The target is Na(+)-translocating NADH-quinone reductase subunit F.

Target sequence: MEFTEEELHYMAMNFIGEELQKMGFEFLAVNSKLKKHPQFVTYKKNEKNIFVLVQASLPPDDYTRLPAIASKMVAHAREQDARVWFAGVGITHADDLSRKPVKGEAYKLLFNGFNFLS

Starting nanobody, numbered sequentially along the chain: EVQLVESGGGLVQPGGSLRLSCAASGFTFEDDLNIHWVRRAPGKGEELVARLFAFIGNTYYADSVKGRFTISADISKNTAYLQMNSLRVEDTAVYYCARDKDGDEALISVNPDLHWGQGTLVTVSS

Predicted structure:
């Protein structure tokens, strides 16, 4: 059974949220709804806030490809004196990276680090 | 009609405890609930007391209440809570719960518009 777009979005956001917490960030905002951006706004003392875009992608899509909203987000964050990071997360079947994930079977998350858009 | 209804306030002695409830009406809480507890004391502005981002299990507490207050939610009961222990006179305030408004905008600001409850009064006095 295939994952829904919302489920894939949540999987990517959960992964990135944990990564951000490991890096010592606090959260000022968390937006999990599809088509709402940014997914996270982070705070760390003596640093600018970061608007974090998270996008789940399935094979064969390039999970490092910037989302369409990227340029608008940079302008939006600039108005609030904040930076923008992009976290692309590929989600695949564990057995074959070219294969889509299946509910109830092992899957793999692909993440090549944050892309600093500003 | 979408409403948040606070309850559980009252008069309590210093060192006492209260549990505030924030019940949703006209909508249901989901697993990605963002809920805020804010208080307004006489002669003072608003203070964010606690915040829960349920999706990632993240909580915030003001320094003035850390270790004494606990925010939580029971999604199945459509209710969020603020457990307040070791209450002090300085905790006297009207306590409001609030949630992020559901808007049409795709780009969300750092300070999203909030939907507020009506408040419940907590008085800590000997």
């Amino acid at each position: 059974m295939e994952f829904t777009e919302e489920e894939l979005h949540y999987m990517a956001m959960n992964f990135i949220g944990e990564e951000l917490q490991k890096m010592g960030f606090e959260f000022l905002a968390v937006n999990s709804k599809l088509k709402k951006h940014p997914q996270f706004v982070t705070y760390k003392k003596n640093e600018k806030n970061i608007f974090v875009l998270v996008q789940a992608s399935l094979p064969p899509d390039d999970y490092t490809r910037l989302p369409a909203i990227a340029s608008k987000m940079v302008a939006h964050a600039r108005e609030q004196d904040a930076r923008v990071w992009f976290a692309g997360v590929g989600i695949t079947h564990a057995d074959d990276l070219s294969r889509k994930p299946v509910k109830g079977e092992a899957y793999k998350l692909l993440f090549n680090g944050f892309n600093f858009l500003s | 009609e979408v409403q948040l209804v606070e309850s559980g306030g009252g008069l309590v002695q210093p060192g006492g405890s209260l549990r505030l409830s924030c019940a949703a009406s006209g909508f249901t809480f989901e697993d990605d609930l963002n809920i805020h507890w804010v208080r307004r004391a006489p002669g003072k502005g608003e203070e964010l007391v606690a915040r829960l981002f349920a999706f990632i299990g993240n909580t915030y507490y003001a320094d003035s209440v850390k270790g004494r207050f606990t925010i939580s939610a029971d999604i199945s009961k459509n209710t969020a809570y603020l457990q307040m222990n070791s209450l002090r006179v300085e905790d006297t305030a009207v306590y409001y719960c609030a949630r992020d408004k559901d808007g049409d905008e795709a780009l969300i600001s750092v300070n999203p518009d909030l939907h507020w409850g009506q408040g419940t009064l907590v008085t800590v006095s000997s």

All structures and binding outcomes described here are computed rather than measured.

The first design puts glutamate in place of the binder's Arg51 (CDR2) and aspartate in place of Gly103 (CDR3), and is predicted to weaken binding greatly. In the starting nanobody, which remains the reference, Arg51 hydrogen-bonds to the backbone of target Phe27, and the Gly103 backbone to target Lys36. The variant has no reliable modelled complex, so harm from the charge reversal is only an inference.

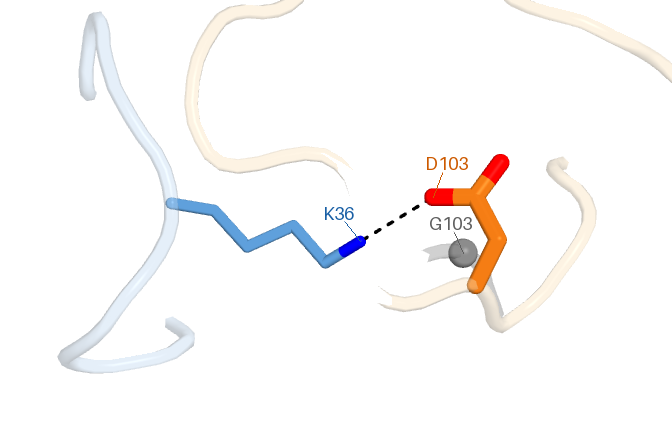
Aspartate in place of Gly103 near target Lys36, with the old residue gray, the new orange and the target's residues blue. Dashes in these pictures mark polar contacts in a single prediction; a bond that most other predictions lack is treated as absent in the text.

With tyrosine in place of Asp32 (CDR1) and lysine in place of Ala106 (CDR3), the binder comes out far behind in the prediction. Asp32 hydrogen-bonds to target Ser32 and forms a salt bridge with target Lys33; tyrosine merely grazes that lysine, and binder Glu30 loses its own bridge to it. Position 106 keeps its backbone bond to target His37, so the lost polar contacts seem the likelier cause.

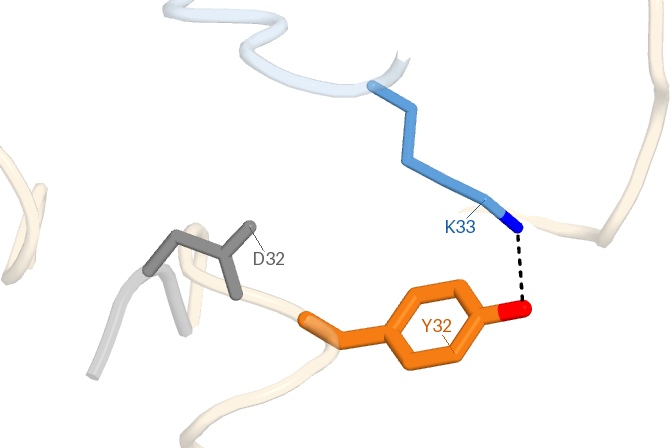
Tyrosine in place of Asp32 near target Lys33, with the old binder laid onto the new pose.

Asparagine in place of Phe55 and arginine in place of Asn58, both in CDR2, are expected to hurt considerably. Phe55 lies against target Tyr10, Met13, Asn14, Val30 and Ser32, and Asn58 against target Phe27. The variant cannot be placed confidently, but a small amide plausibly covers that partly hydrophobic patch poorly.

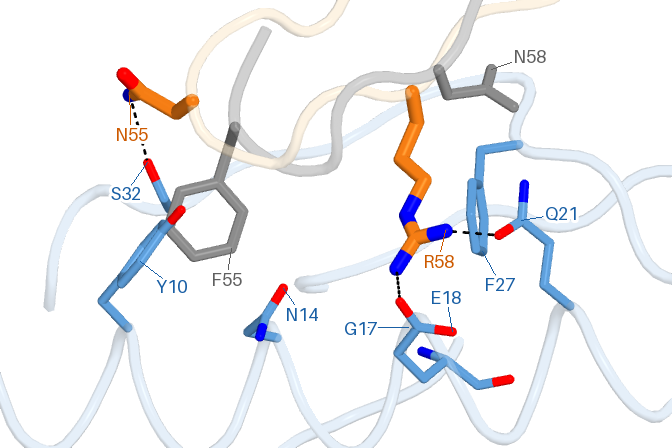
Asparagine in place of Phe55 and arginine in place of Asn58, with target Tyr10, Asn14, Gln21 and Phe27.

A design with leucine in place of both Phe53 (CDR2) and Val110 (CDR3) is far inferior by the score. Phe53 covers the target strand from Phe27 to Val30, while Val110 meets target Leu28, Val41 and Phe51. No dependable pose emerges, suggesting that hydrophobicity alone is insufficient at one or both sites.

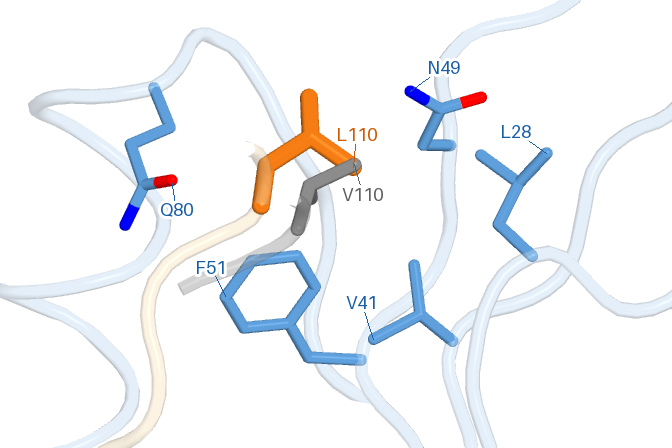
Leucine in place of Val110, with target Leu28, Val41 and Phe51.

Glutamate in place of Ala106 and glycine in place of Ser109, both in CDR3, are predicted to improve binding. Position 106 retains its backbone bond to target His37, position 109 stays at the margin of contact, and binder Val110 slips off target Val41. These contacts do not explain the gain. This design becomes the reference.

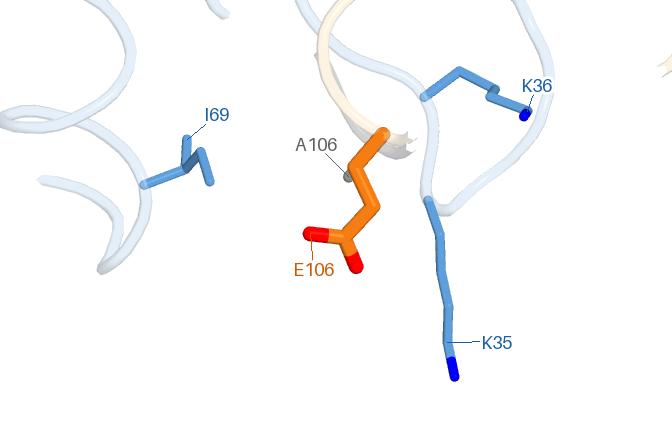
Glutamate in place of Ala106, with target Lys35, Lys36 and Ile69.

Methionine in place of Asn58 and phenylalanine in place of Ile108 (CDR3) come out behind the new reference in the prediction. Methionine reaches target Gln21 as well as Phe27. Phenylalanine keeps the backbone bonds but trades packing on target His37 for Lys36, and binder Val110 leaves target Phe51. The larger ring may unsettle the loop.

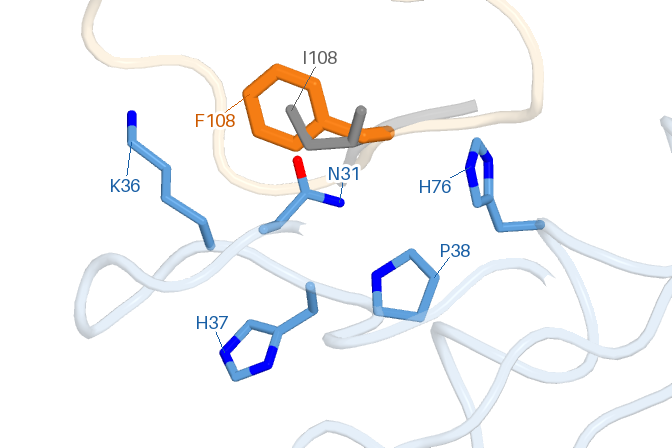
Phenylalanine in place of Ile108, with target Asn31, Lys36, His37 and His76.

Asparagine in place of Arg51, combined with tyrosine in place of Phe53, is predicted to impair binding severely. Both original residues engage the target strand around Phe27, one by hydrogen bonding and one by packing. A shorter donor or an added hydroxyl could disturb that fit, though there is no trustworthy pose to show it.

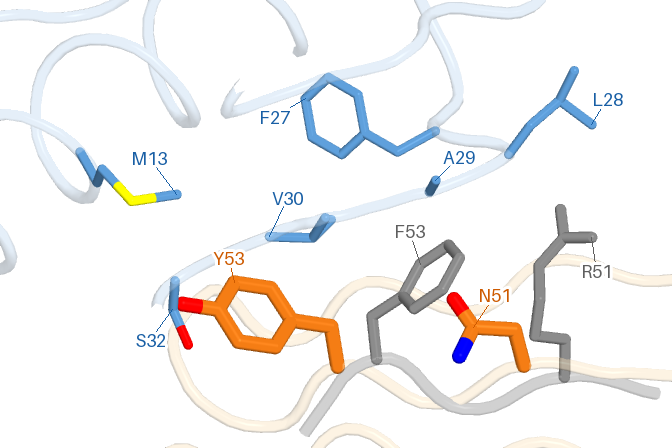
Asparagine in place of Arg51 and tyrosine in place of Phe53, with target Phe27 through Val30.

Serine in place of Leu107 and asparagine in place of Ile108 leave the binder far inferior by the score. In the reference, Leu107 rests on the target's helical Ile69 and His76, and Ile108 on target Asn31 and His37. The new arrangement is uncertain, but polar side chains probably sacrifice this CDR3 packing.

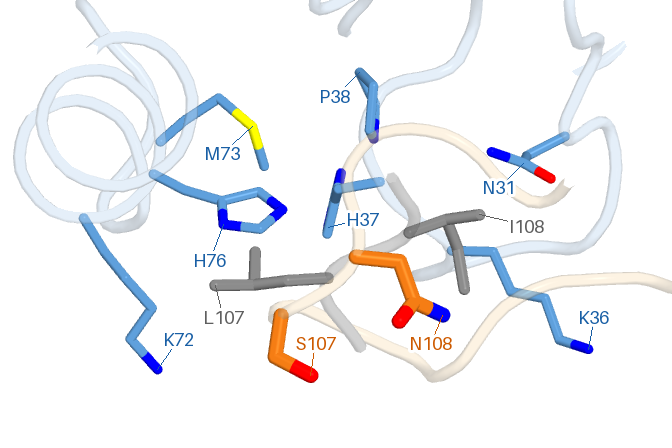
Serine in place of Leu107 and asparagine in place of Ile108, with target Asn31, His37 and His76.

Tryptophan in place of both Phe53 and Glu105 (CDR3) is expected to hurt greatly. Phe53 lies along the target strand, and the Glu105 backbone bonds to target Lys36. The indole may be too bulky at the strand, but without a credible pose neither replacement can be singled out.

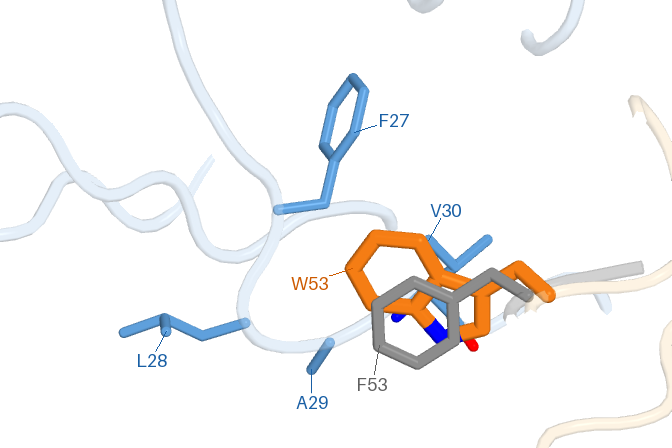
Tryptophan in place of Phe53, laid onto the earlier design's pose, with target Phe27 through Val30.

With leucine in place of Phe55 and isoleucine in place of Val110, the design comes out ahead in the prediction. Leucine covers less than the ring but holds target Tyr10 and Met13. Binder Asp32 gains a hydrogen bond and packing with Tyr10, while binder Glu30 loses its salt bridge. Isoleucine extends packing from target Phe51 to Val41 and Gln80, perhaps filling that site better with its extra carbon. Both replacements are carried forward.

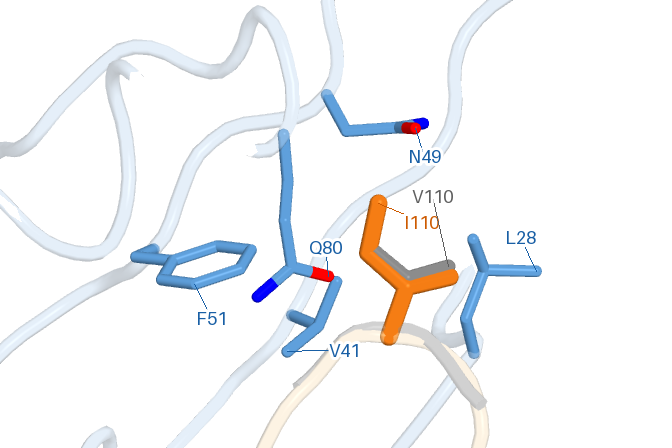
Isoleucine in place of Val110, with target Val41, Phe51 and Gln80.

Threonine in place of Gly103 and leucine in place of Ile108 are predicted to strengthen binding. Threonine preserves the backbone bond to target Lys36. Leucine keeps those to target His37 and His76 and still packs against Asn31 and Lys36, though no longer His37. No new contact accounts for the gain, and both replacements enter the reference.

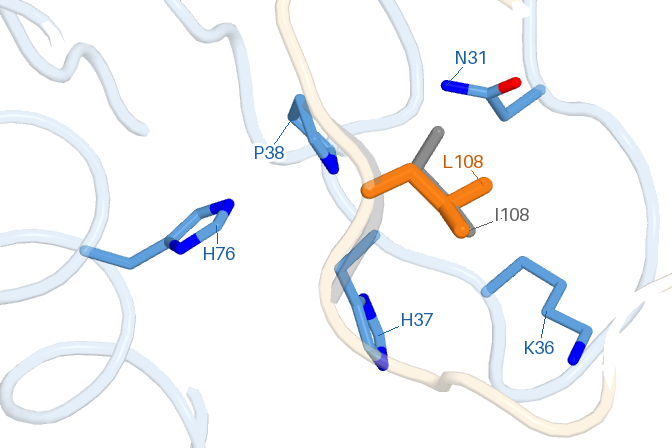
Leucine in place of Ile108, with target Asn31, Lys36, His37 and His76.

Arginine in place of Ile56 (CDR2) and serine in place of Ile110 put the design far behind in the prediction. Position 56 gives up target Phe27 and Phe40, position 110 gives up target Val41 and Phe51, and binder Asp32 loses its hydrogen bonds. Charged or small polar groups appear ill suited to these nonpolar surfaces.

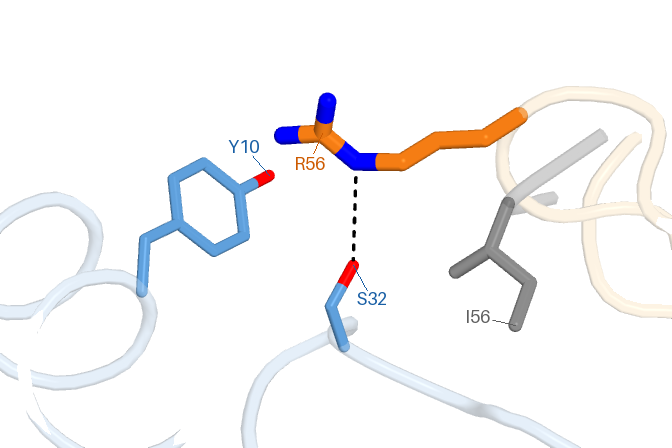
Arginine in place of Ile56 near target Tyr10 and Ser32, with the old binder laid onto the new pose.

Tryptophan in place of Asp104 and isoleucine in place of Pro112, both in CDR3, leave predicted binding essentially unchanged. Either residue at 104 only brushes target Lys36. Ile112 settles against target Ala29, while binder Ile110 exchanges packing on target Val41 and Gln80 for Asn49, so gains and losses may cancel. The reference stands.

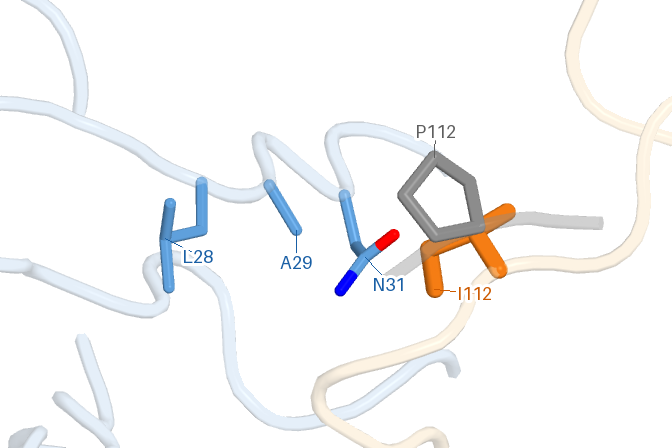
Isoleucine in place of Pro112, with target Leu28, Ala29 and Asn31.

Pairing tyrosine in place of Arg51 with isoleucine in place of Pro112 is predicted to weaken binding sharply. Tyrosine abandons the target's Phe27 backbone for Val30 and Ser32. The pose shifts, binder Asp32 loses its hydrogen bonds, and binder Asp63 approaches the like-charged target Glu26. Since Ile112, here scarcely in contact, is tolerated in the preceding design, tyrosine is the likelier cause.

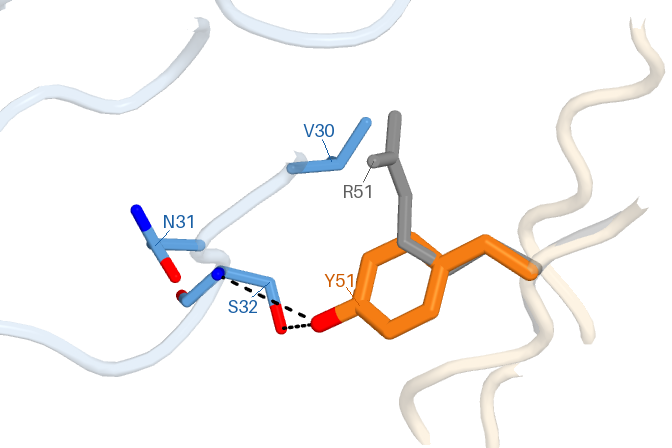
Tyrosine in place of Arg51 near target Val30 and Ser32, with the old binder laid onto the new pose.

Isoleucine in place of both Leu107 and Leu108 is inferior by the score. Position 107 moves from target Ile69 to Lys72 and Met73, and the binder backbone at 108 and 110 loses its bonds to target His76 and Gln80. Branching close to the backbone at adjacent positions may alter how the loop meets the helix.

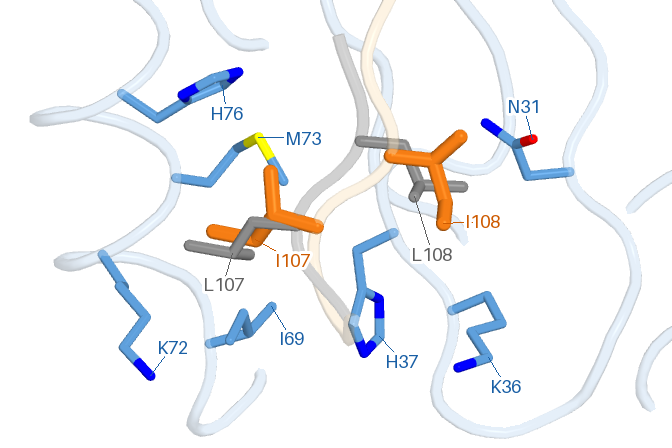
Isoleucine in place of Leu107 and Leu108, with target Ile69, Lys72, Met73 and His76.

Valine in place of Asn34 (CDR1) and histidine in place of Leu108 are expected to hurt substantially. Valine's side chain cannot reproduce the asparagine's hydrogen bond to the backbone of target Val30, and binder Phe53 and Ile110 lose some packing. Histidine keeps leucine's contacts, which points toward position 34 without excluding a cost from the polar ring.

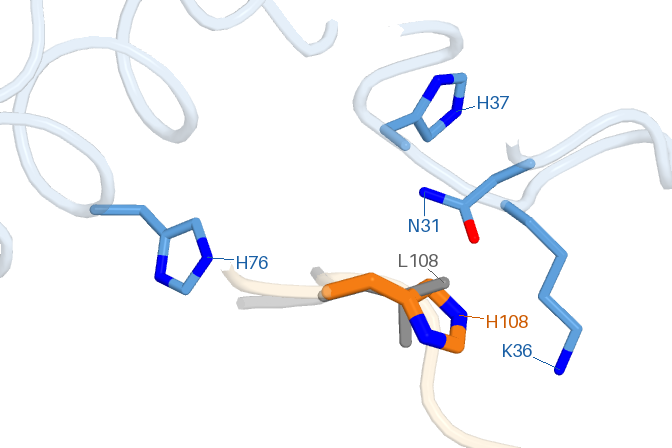
Histidine in place of Leu108, with target Asn31, Lys36, His37 and His76.

A design carrying isoleucine in place of Leu55 and glutamine in place of Leu107 is predicted to impair binding greatly. Isoleucine retains target Tyr10 and Met13 but loses Asn14. Glutamine leaves the helix and pairs its backbone with target Lys35 and His37, while binder residues 103, 105 and 106 lose their backbone bonds. Leu107 may therefore hold CDR3 in register.

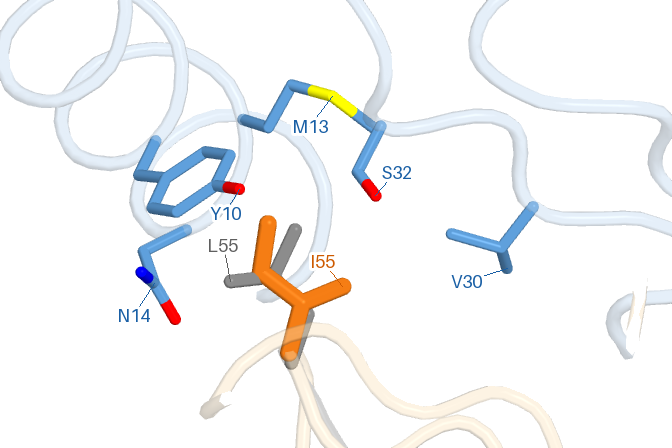
Isoleucine in place of Leu55, with target Tyr10, Met13 and Asn14.

The best design, far ahead of the start in the prediction, carries Leu55, Thr103, Glu106, Leu108, Gly109 and Ile110: EVQLVESGGGLVQPGGSLRLSCAASGFTFEDDLNIHWVRRAPGKGEELVARLFALIGNTYYADSVKGRFTISADISKNTAYLQMNSLRVEDTAVYYCARDKDTDEELLGINPDLHWGQGTLVTVSS

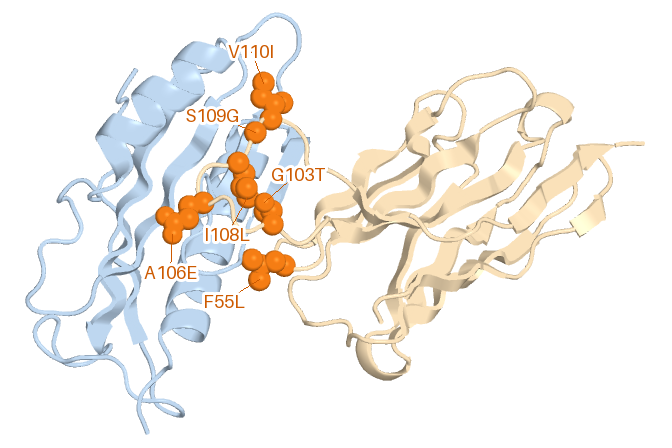
The final complex, with the target pale blue, the binder pale orange and side chains that differ from the start as orange spheres.

The predictions favor hydrophobic packing framed by specific polar contacts, although paired replacements leave individual contributions inferred. In CDR2, they favor Phe53 along the target's Phe27 to Val30 strand, Leu55 against target Tyr10 and Met13, and Ile56 against target Phe27 and Phe40. Binder Arg51 and Asn34 bond to that strand's backbone, and an acidic Asp32 complements target Lys33. In CDR3, they favor Leu107 on the target helix, Leu108 beside target Asn31 and Lys36, and Ile110 against target Val41 and Phe51, with the loop's backbone bonded to target Lys36, His37, His76 and Gln80.

Binder positions 104, 109 and 112, which start with little contact, appear more permissive. The predictions disfavor designs that put polar residues at the hydrophobic sites, replace Arg51 or Phe53, introduce rings at 108, or remove the CDR1 hydrogen bonds. Even exchanges between leucine and isoleucine can matter, so side-chain shape deserves as much attention as polarity.